# Substitutions in a minibinder against an Emticicia Crp/Fnr regulator

The target is a Crp/Fnr family transcriptional regulator from Emticicia, possibly a single domain of it.

Target sequence: MLPEYENYLQFILKLSPLSQESINALVPFLHQRTFSRKDFLVLQGNVSDELHFIISGSVREYFEDANANEINTWFGFENAIAISTHSFFSQKPSLTHIQALEDTRTIVLKYDDIQQLYGRFHEIERLGRIITEQYLVQIEEMKIILQTLTARQRYQYLLQHKPEFVQRIPLKYLASFLGIKLETLSRVRGQKD

Starting binder: SGRYDSKPLLDFLEQVLGNPSQDEANDALDDSYAGLTPEQRAAKRQRRRAMIAGFARELAKYQ

The two are predicted to dock like this:
């Protein structure tokens, strides 16, 4: 078994136990993809049938508004699952792009293969539910942060609890994600408190 | 539960609530306060703190 699949299996087994039979059924559906910096995992307007587990690298999710402004909505690093949620689960055109920020390698699962596995293996379906529930909570908590905290408080939260965002994301993308101007974020970073 | 741990968010919200001395500095660096009168700034700050307190109470119930 490839070392990259071992990392993926360790990740999912920490979330929910799988029998060896379930693991043996899952592994044949795993595929690897590579992306250069600025390559797209998902294009806005295309239907996405792929789920990506990040082995190495980083991605951003963003959409373009009517004026072609980029609005960043999510970032993923190693051991994150990159998915265009609306498109993947509804099989309608994606509302967002997902783009590699650096050379990125992923393990890919196809929508139809996941559905087949869900129909055959309760353990894999339970795993899918747990992953989905955790991502929903993360999204809701980020919404609370963005709706209630000031720019400085949002940045301090990231420093304390999501340091990879501050360390690895270009400042202009981070400012867009936080819903604040780049100049404001620069001033907030310069503050001692 | 062993699923998702909301304690980091709860702790941060409680830190914000417990440090009102930082409110003016935090507000001064926030673009959403630009152009507001002192009364409007105070009202916005009060609404924000009430919302934070509400979420902190709900998160604390399920720790």
């Amino acid at each position: 078994m490839l070392p990259e699949y071992e990392n993926y299996l360790q990740f999912i087994l920490k979330l929910s136990p799988l029998s060896q039979e379930s693991i043996n059924a899952l592994v044949p559906f795993l595929h690897q993809r590579t992306f250069s910096r600025k390559d797209f995992l998902v294009l806005q307007g295309n239907v996405s049938d792929e789920l990506h587990f990040i082995i190495s690298g980083s991605v951003r999710e963003y959409f373009e508004d009517a004026n072609a402004n980029e609005i960043n909505t999510w970032f993923g690093f190693e051991n994150a699952i990159a998915i265009s949620t609306h498109s993947f689960f509804s099989q309608k055109p994606s509302l967002t792009h997902i783009q590699a920020l650096e050379d990125t390698r992923t393990i890919v699962l196809k929508y139809d293969d996941i559905q087949q596995l869900y129909g055959r293996f309760h353990e894999i379906e339970r795993l899918g539910r747990i992953i989905t529930e955790q991502y929903l909570v993360q999204i809701e908590e980020m919404k609370i942060i963005l709706q209630t905290l000031t720019a400085r408080q949002r940045y301090q939260y990231l420093l304390q609890h999501k340091p990879e965002f501050v360390q690895r994301i270009p400042l202009k993308y981070l400012a867009s994600f936080l819903g604040i101007k780049l100049e404001t974020l620069s001033r907030v970073r310069g503050q001692k408190d | 539960s062993g699923r998702y741990d909301s304690k980091p968010l709860l702790d941060f919200l409680e830190q914000v609530l417990g440090n009102p001395s930082q409110d003016e500095a935090n507000d001064a660096l926030d673009d959403s306060y630009a152009g507001l009168t002192p009364e409007q700034r105070a009202a916005k700050r009060q609404r924000r703190r009430a919302m934070i307190a509400g979420f902190a109470r709900e998160l604390a119930k399920y720790q």

All structures and binding outcomes described here were computed, not measured.

## Tyr4Phe/Val16Thr/Asp30Met

Tyr4Phe/Val16Thr/Asp30Met was predicted to bind far worse than the reference, meaning the best design so far, here the starting binder. The mutant could not be placed reliably on the target. Originally, loop residue Tyr4 hydrogen-bonded to target Glu141, Val16 in helix 1 rested against target Gln153, and loop residue Asp30 hydrogen-bonded to the backbone of target Ala151. Neither phenylalanine nor methionine has the oxygens that probably made those bonds.

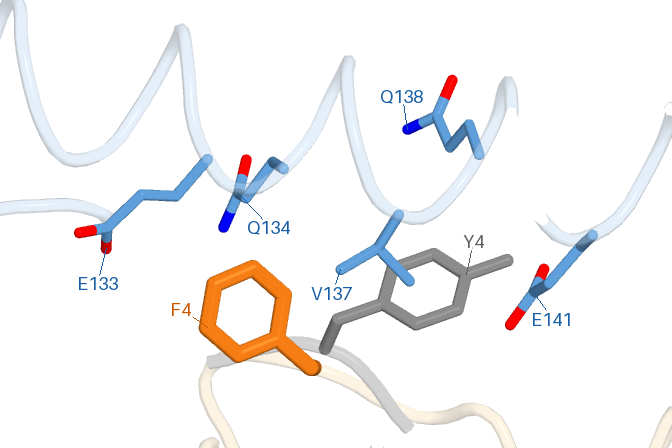
Tyr4Phe near target Val137, Gln138 and Glu141, with the old side chain gray, the new one orange and target residues blue. In every panel, a dashed line is a polar contact in that particular model; the text goes by what most predictions agree on, which may be fewer bonds.

## Phe12Leu/Asp31Gln

Introduced into the binder, Phe12Leu/Asp31Gln severely compromised predicted affinity. No dependable complex emerged. Phe12, in helix 1, had nestled among target Leu149, Gln153, Gln156, Tyr157 and Gln160, while loop residue Asp31 hydrogen-bonded to target Thr184. Leucine offers less surface and glutamine lacks the charge, so either could have been responsible.

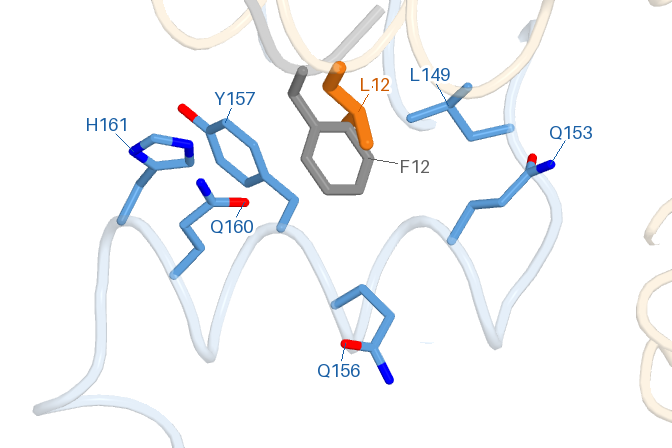
Phe12Leu beside target Leu149, Gln153, Gln156, Tyr157 and Gln160.

## Phe12Tyr

Phe12Tyr seemed to leave predicted affinity intact, and the reference stayed. Tyrosine kept the ring's contacts and added hydrogen bonds to target Gln156 and the backbone of target Gln153. A polar group must shed water to make such bonds, which may explain why they brought no net gain.

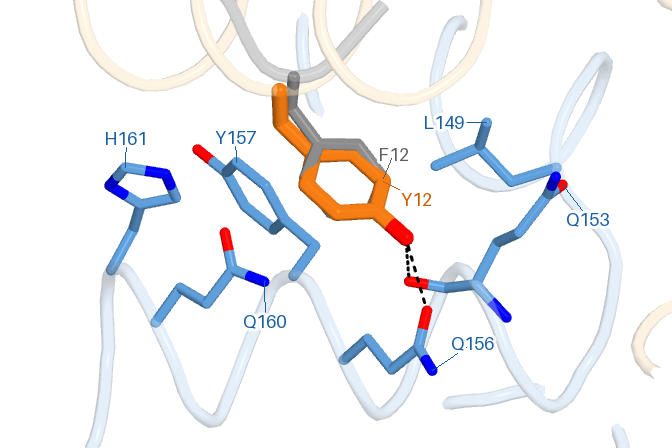
Phe12Tyr among target Leu149, Gln153, Gln156, Tyr157 and Gln160.

## Ala25Glu

The Ala25Glu mutant outperformed the reference in predicted binding and replaced it. Alanine, in helix 2, had only grazed target Arg152, whereas glutamate formed a salt bridge with it. That pairing probably outweighed a less welcome change, the approach of binder Arg48 to the like charge of target Arg154.

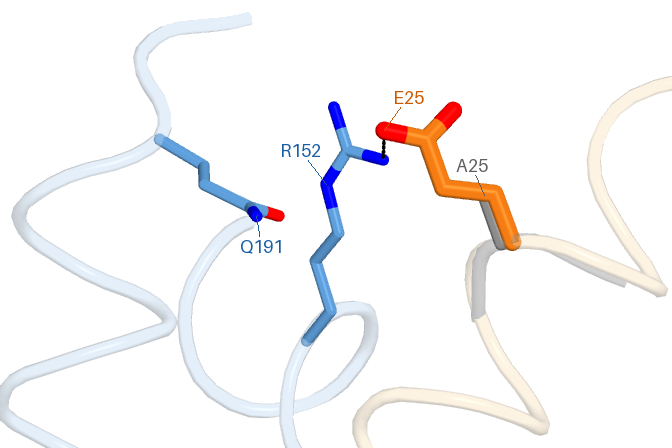
Ala25Glu with target Arg152 and Gln191.

## Ser6Asn/Asn26His

Carrying Ser6Asn/Asn26His, the binder formed a far weaker predicted interaction than the reference. Its position on the target became uncertain. Ser6, in helix 1, had hydrogen-bonded to target Glu141, and Asn26, in helix 2, had brushed target Thr150, Arg152 and Gln153. Both replacements are larger and may have fitted poorly.

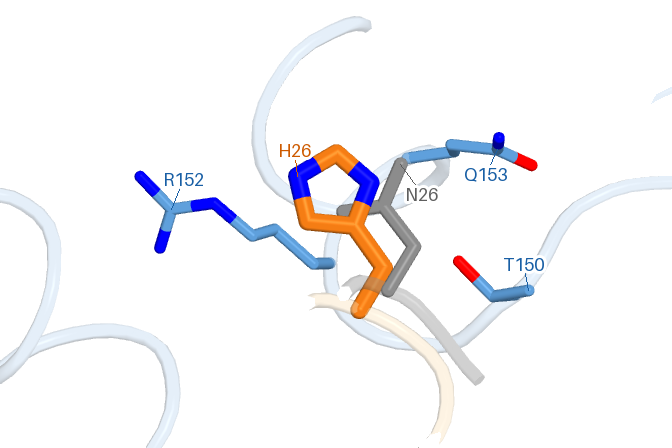
Asn26His near target Thr150, Arg152 and Gln153.

## Pro20Gly/Ser21Asp/Glu58Gln

Against the reference, Pro20Gly/Ser21Asp/Glu58Gln came out worse in predicted binding. None of these positions, in helices 2 and 3, made lasting contact with the target before or after. Yet the salt bridge from binder Glu25 to target Arg152 disappeared. Exchanging rigid proline for flexible glycine may have loosened helix 2, though that substitution was not tested alone.

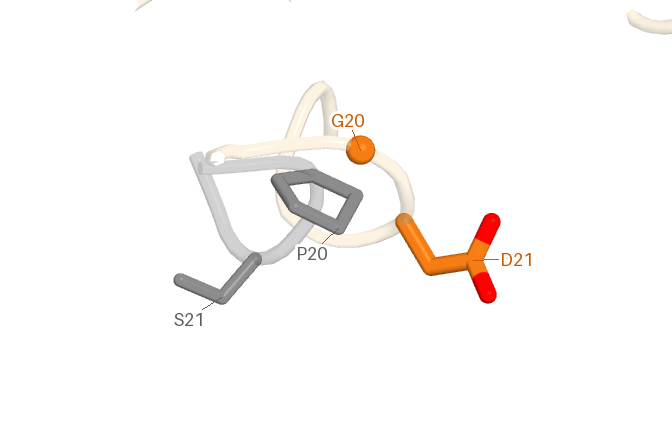
Pro20Gly and Ser21Asp, with no target residue near enough to draw.

## Glu25Ser/Asp27Asn

Glu25Ser/Asp27Asn, once introduced, lowered the expected affinity. Short, neutral serine gave up the salt bridge to target Arg152, while binder position 27, also in helix 2, skimmed target Thr150 with either side chain. The lost charge pair was the likelier cause, consistent with Ala25Glu.

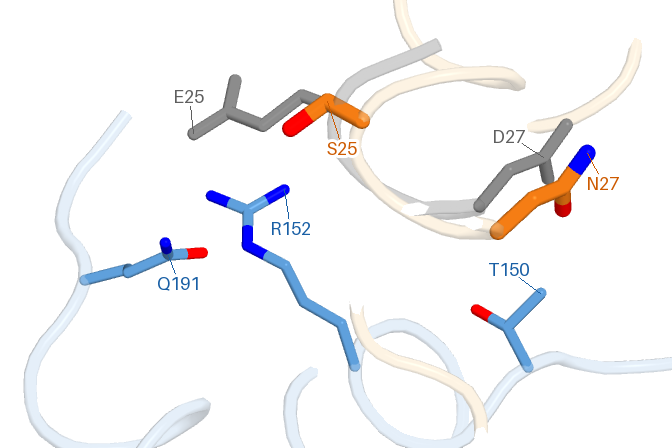
Glu25Ser and Asp27Asn near target Thr150, Arg152 and Gln191.

## Gln15Thr/Asp30His

Gln15Thr/Asp30His appeared to diminish predicted affinity sharply. The mutant had no trustworthy binding geometry. Gln15, in helix 1, had only grazed target Gln160, whereas Asp30 had lain against target Thr150 and bonded to the Ala151 backbone. A small carboxylate suits an exposed backbone NH, and a bulky ring may not, although threonine could also have weakened helix 1.

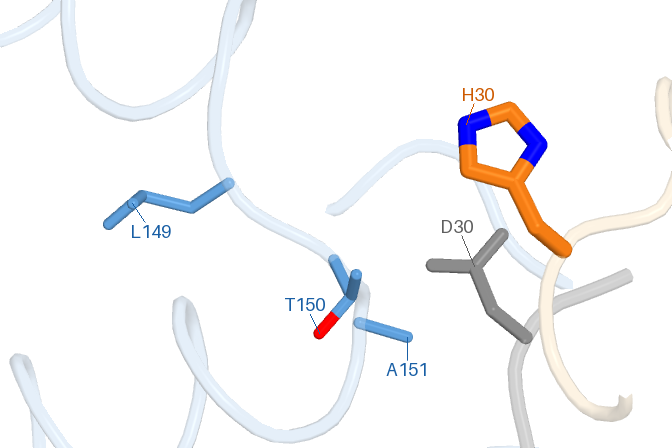
Asp30His beside target Leu149, Thr150 and Ala151.

## Glu14Gln/Phe55His

Predicted binding of the Glu14Gln/Phe55His mutant surpassed that of the reference, and both substitutions were carried forward. Binder position 14, in helix 1, had no persistent target contact in either form. In helix 3, Phe55 had leaned on target Ile144 and Thr148, and histidine kept only Ile144. The contacts did not explain the gain, and neither substitution could be credited separately.

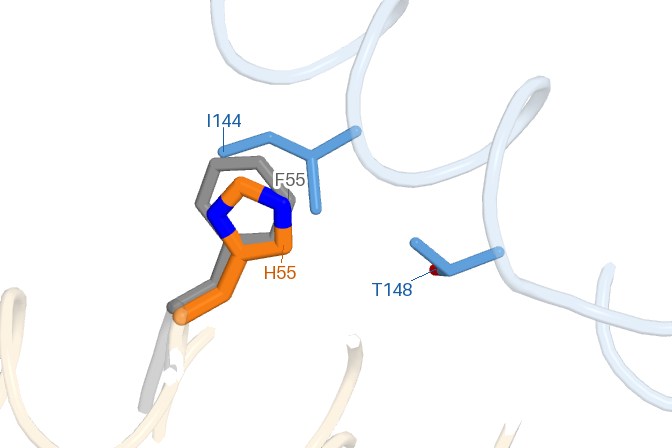
Phe55His with target Ile144 and Thr148.

## Glu24Pro

With Glu24Pro, the binder's modelled interaction was weaker than that of the reference. Neither side chain at this helix 2 position engaged the target, but the surroundings shifted. Binder Asp23 and Arg48 gained hydrogen bonds to target Gln153, and binder Asp31 paired with target Lys181. Meanwhile, binder Glu25 lost its salt bridge and Asn26 left target Thr150. Proline constrains the backbone and may have repositioned its neighbours.

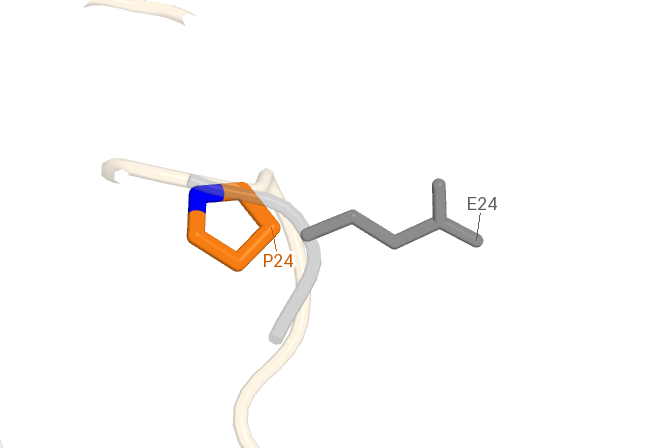
Glu24Pro, with no target residue within drawing range.

## Gly18Ala/Glu24Pro/Asp27Glu

Compared with the reference, Gly18Ala/Glu24Pro/Asp27Glu was better in predicted binding, and it became the new reference. Binder positions 18 and 24 still made no lasting target contact, and position 27 lost its light touch on target Thr150. Binder Ile52 gained contact with target Thr148, and the Glu25 salt bridge survived.

Proline alone had been unfavorable, so its companions apparently offset or altered its effect. Alanine favors helices more than glycine and may have steadied helix 1, but the contacts offered little explanation.

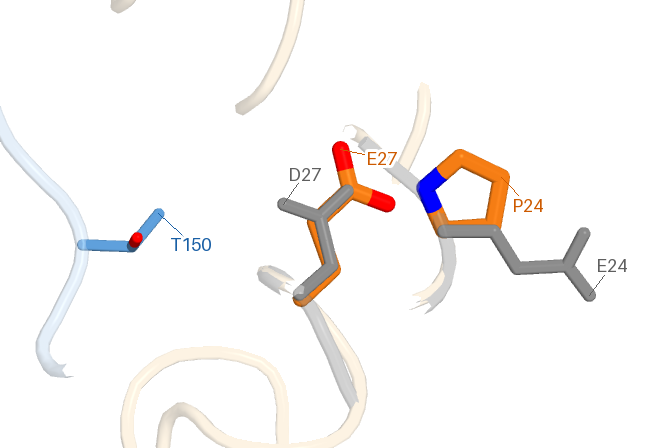
Asp27Glu and Glu24Pro, with target Thr150.

## Val16Ala/Glu25Asp/Leu29Val

Placed in the binder, Val16Ala/Glu25Asp/Leu29Val greatly reduced computed affinity. Every substitution shortened a side chain. Ala16 scarcely reached target Gln153, and Asp25 kept the charge but lost the salt bridge to target Arg152, suggesting that length mattered too. Val29, in helix 2, settled against target Val188, which leucine had only brushed, but this evidently did not compensate.

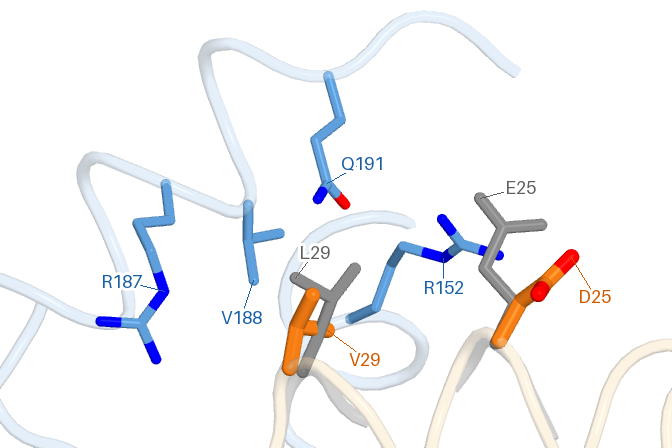
Leu29Val and Glu25Asp near target Arg152, Arg187, Val188 and Gln191.

## Ser6Pro/Leu13Thr/Asp31Glu

Ser6Pro/Leu13Thr/Asp31Glu seemed to cut predicted affinity steeply. In helix 1, proline lost serine's hydrogen bond to target Glu141, and threonine lost leucine's slight contact with target Ile144 and Leu149. In this reference, binder Asp31 had both hydrogen-bonded to target Thr184 and formed a salt bridge with target Arg187. The longer glutamate traded these for a salt bridge to target Lys181. Losses at both sites could have contributed.

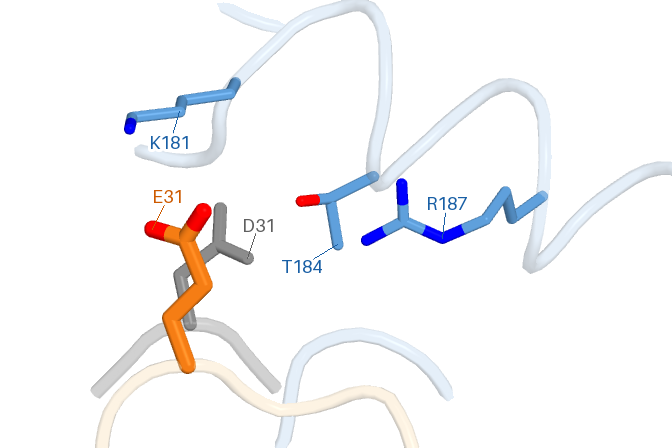
Asp31Glu with target Lys181, Thr184 and Arg187.

## Val16Tyr/Asp30Thr

The Val16Tyr/Asp30Thr mutant fell far short of the reference in modelled binding. Tyrosine still lay against target Gln153, but threonine lost the hydrogen bond to the target's Ala151 backbone, and neighbouring binder Asp31 lost its bond to target Thr184. This suggested that Asp30 helped anchor the loop, although a cost from the bulky tyrosine could not be excluded.

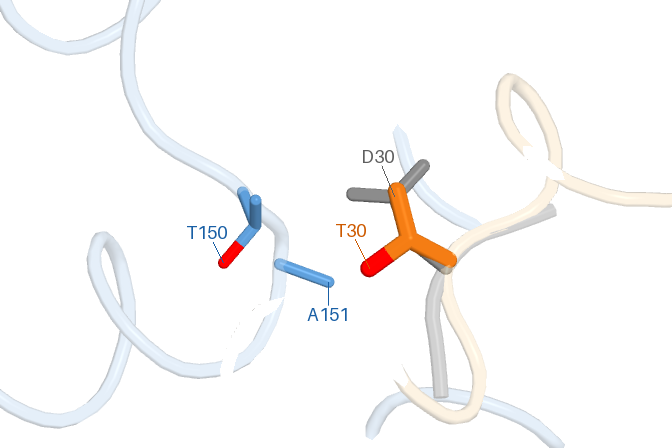
Asp30Thr beside target Thr150 and Ala151.

## Asn26Trp

Bearing Asn26Trp, the binder was predicted to hold the target more weakly than the reference did. Asparagine had rested against target Thr150 and Gln153. Tryptophan spread across target Arg152, Gln153 and Gln156, and its backbone hydrogen-bonded to Thr150. However, binder Asp31 lost its salt bridge to target Arg187, and binder Ile52 left target Thr148. The large ring may have gained local contact by disturbing the fit elsewhere.

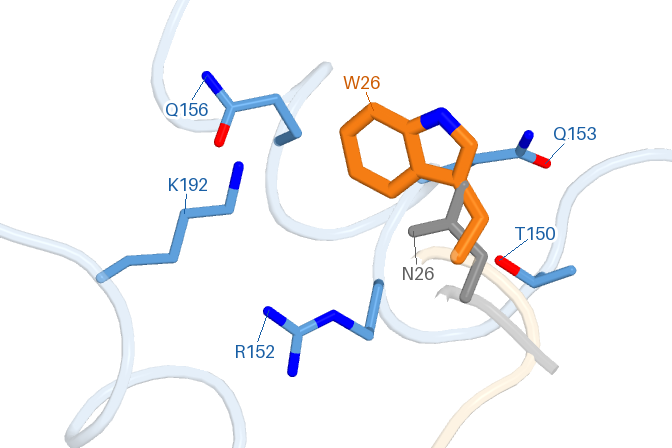
Asn26Trp near target Thr150, Arg152, Gln153 and Gln156.

## The final design

The best design was the one that emerged from the Gly18Ala/Glu24Pro/Asp27Glu mutant. It carried Glu14Gln/Gly18Ala/Glu24Pro/Ala25Glu/Asp27Glu/Phe55His overall and was predicted to bind far better than the starting binder, through a confidently modelled interface.

Final binder: SGRYDSKPLLDFLQQVLANPSQDPENEALDDSYAGLTPEQRAAKRQRRRAMIAGHARELAKYQ

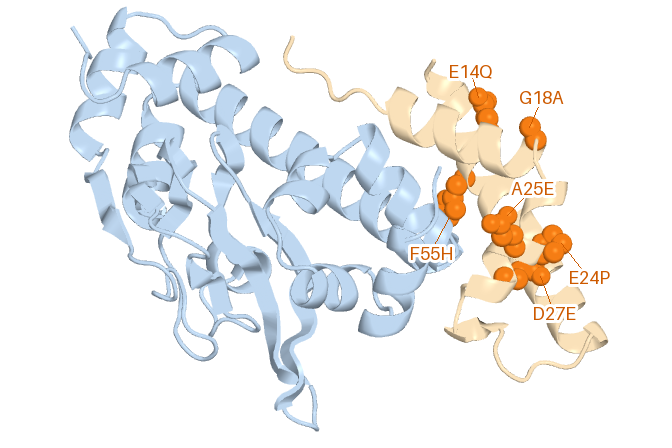
The whole final complex, with the target pale blue, the binder pale orange and side chains that differ from the start as orange spheres.

## What the target wants from a binder

The predictions favor an aromatic ring, phenylalanine or tyrosine, at binder position 12, set among target Leu149, Tyr157 and the nearby glutamines. Around it, the best design kept nonpolar Leu9, Val16, Met51 and Ile52 against the target surface spanning Ile144 to Tyr157, with His55 on Ile144. Binder Tyr4 and Ser6 offered hydroxyls to target Glu141, and binder Arg48 bonded to the backbone of target Thr148 and Leu149.

They also favor acidic side chains of the appropriate length: glutamate at binder position 25 for target Arg152, aspartate at 30 for the target's Ala151 backbone, and aspartate at 31 for target Thr184 and Arg187. Only Glu25 was supported by a single substitution. Every mutant altering position 6, 16, 30 or 31 fared far worse, but each carried other changes too.

The predictions argue against bulk at binder position 26 and against swapping aspartate and glutamate at 25 or 31 as though they were equivalent. They also disfavor changes, even away from the interface, that cost binder Glu25 its salt bridge with target Arg152.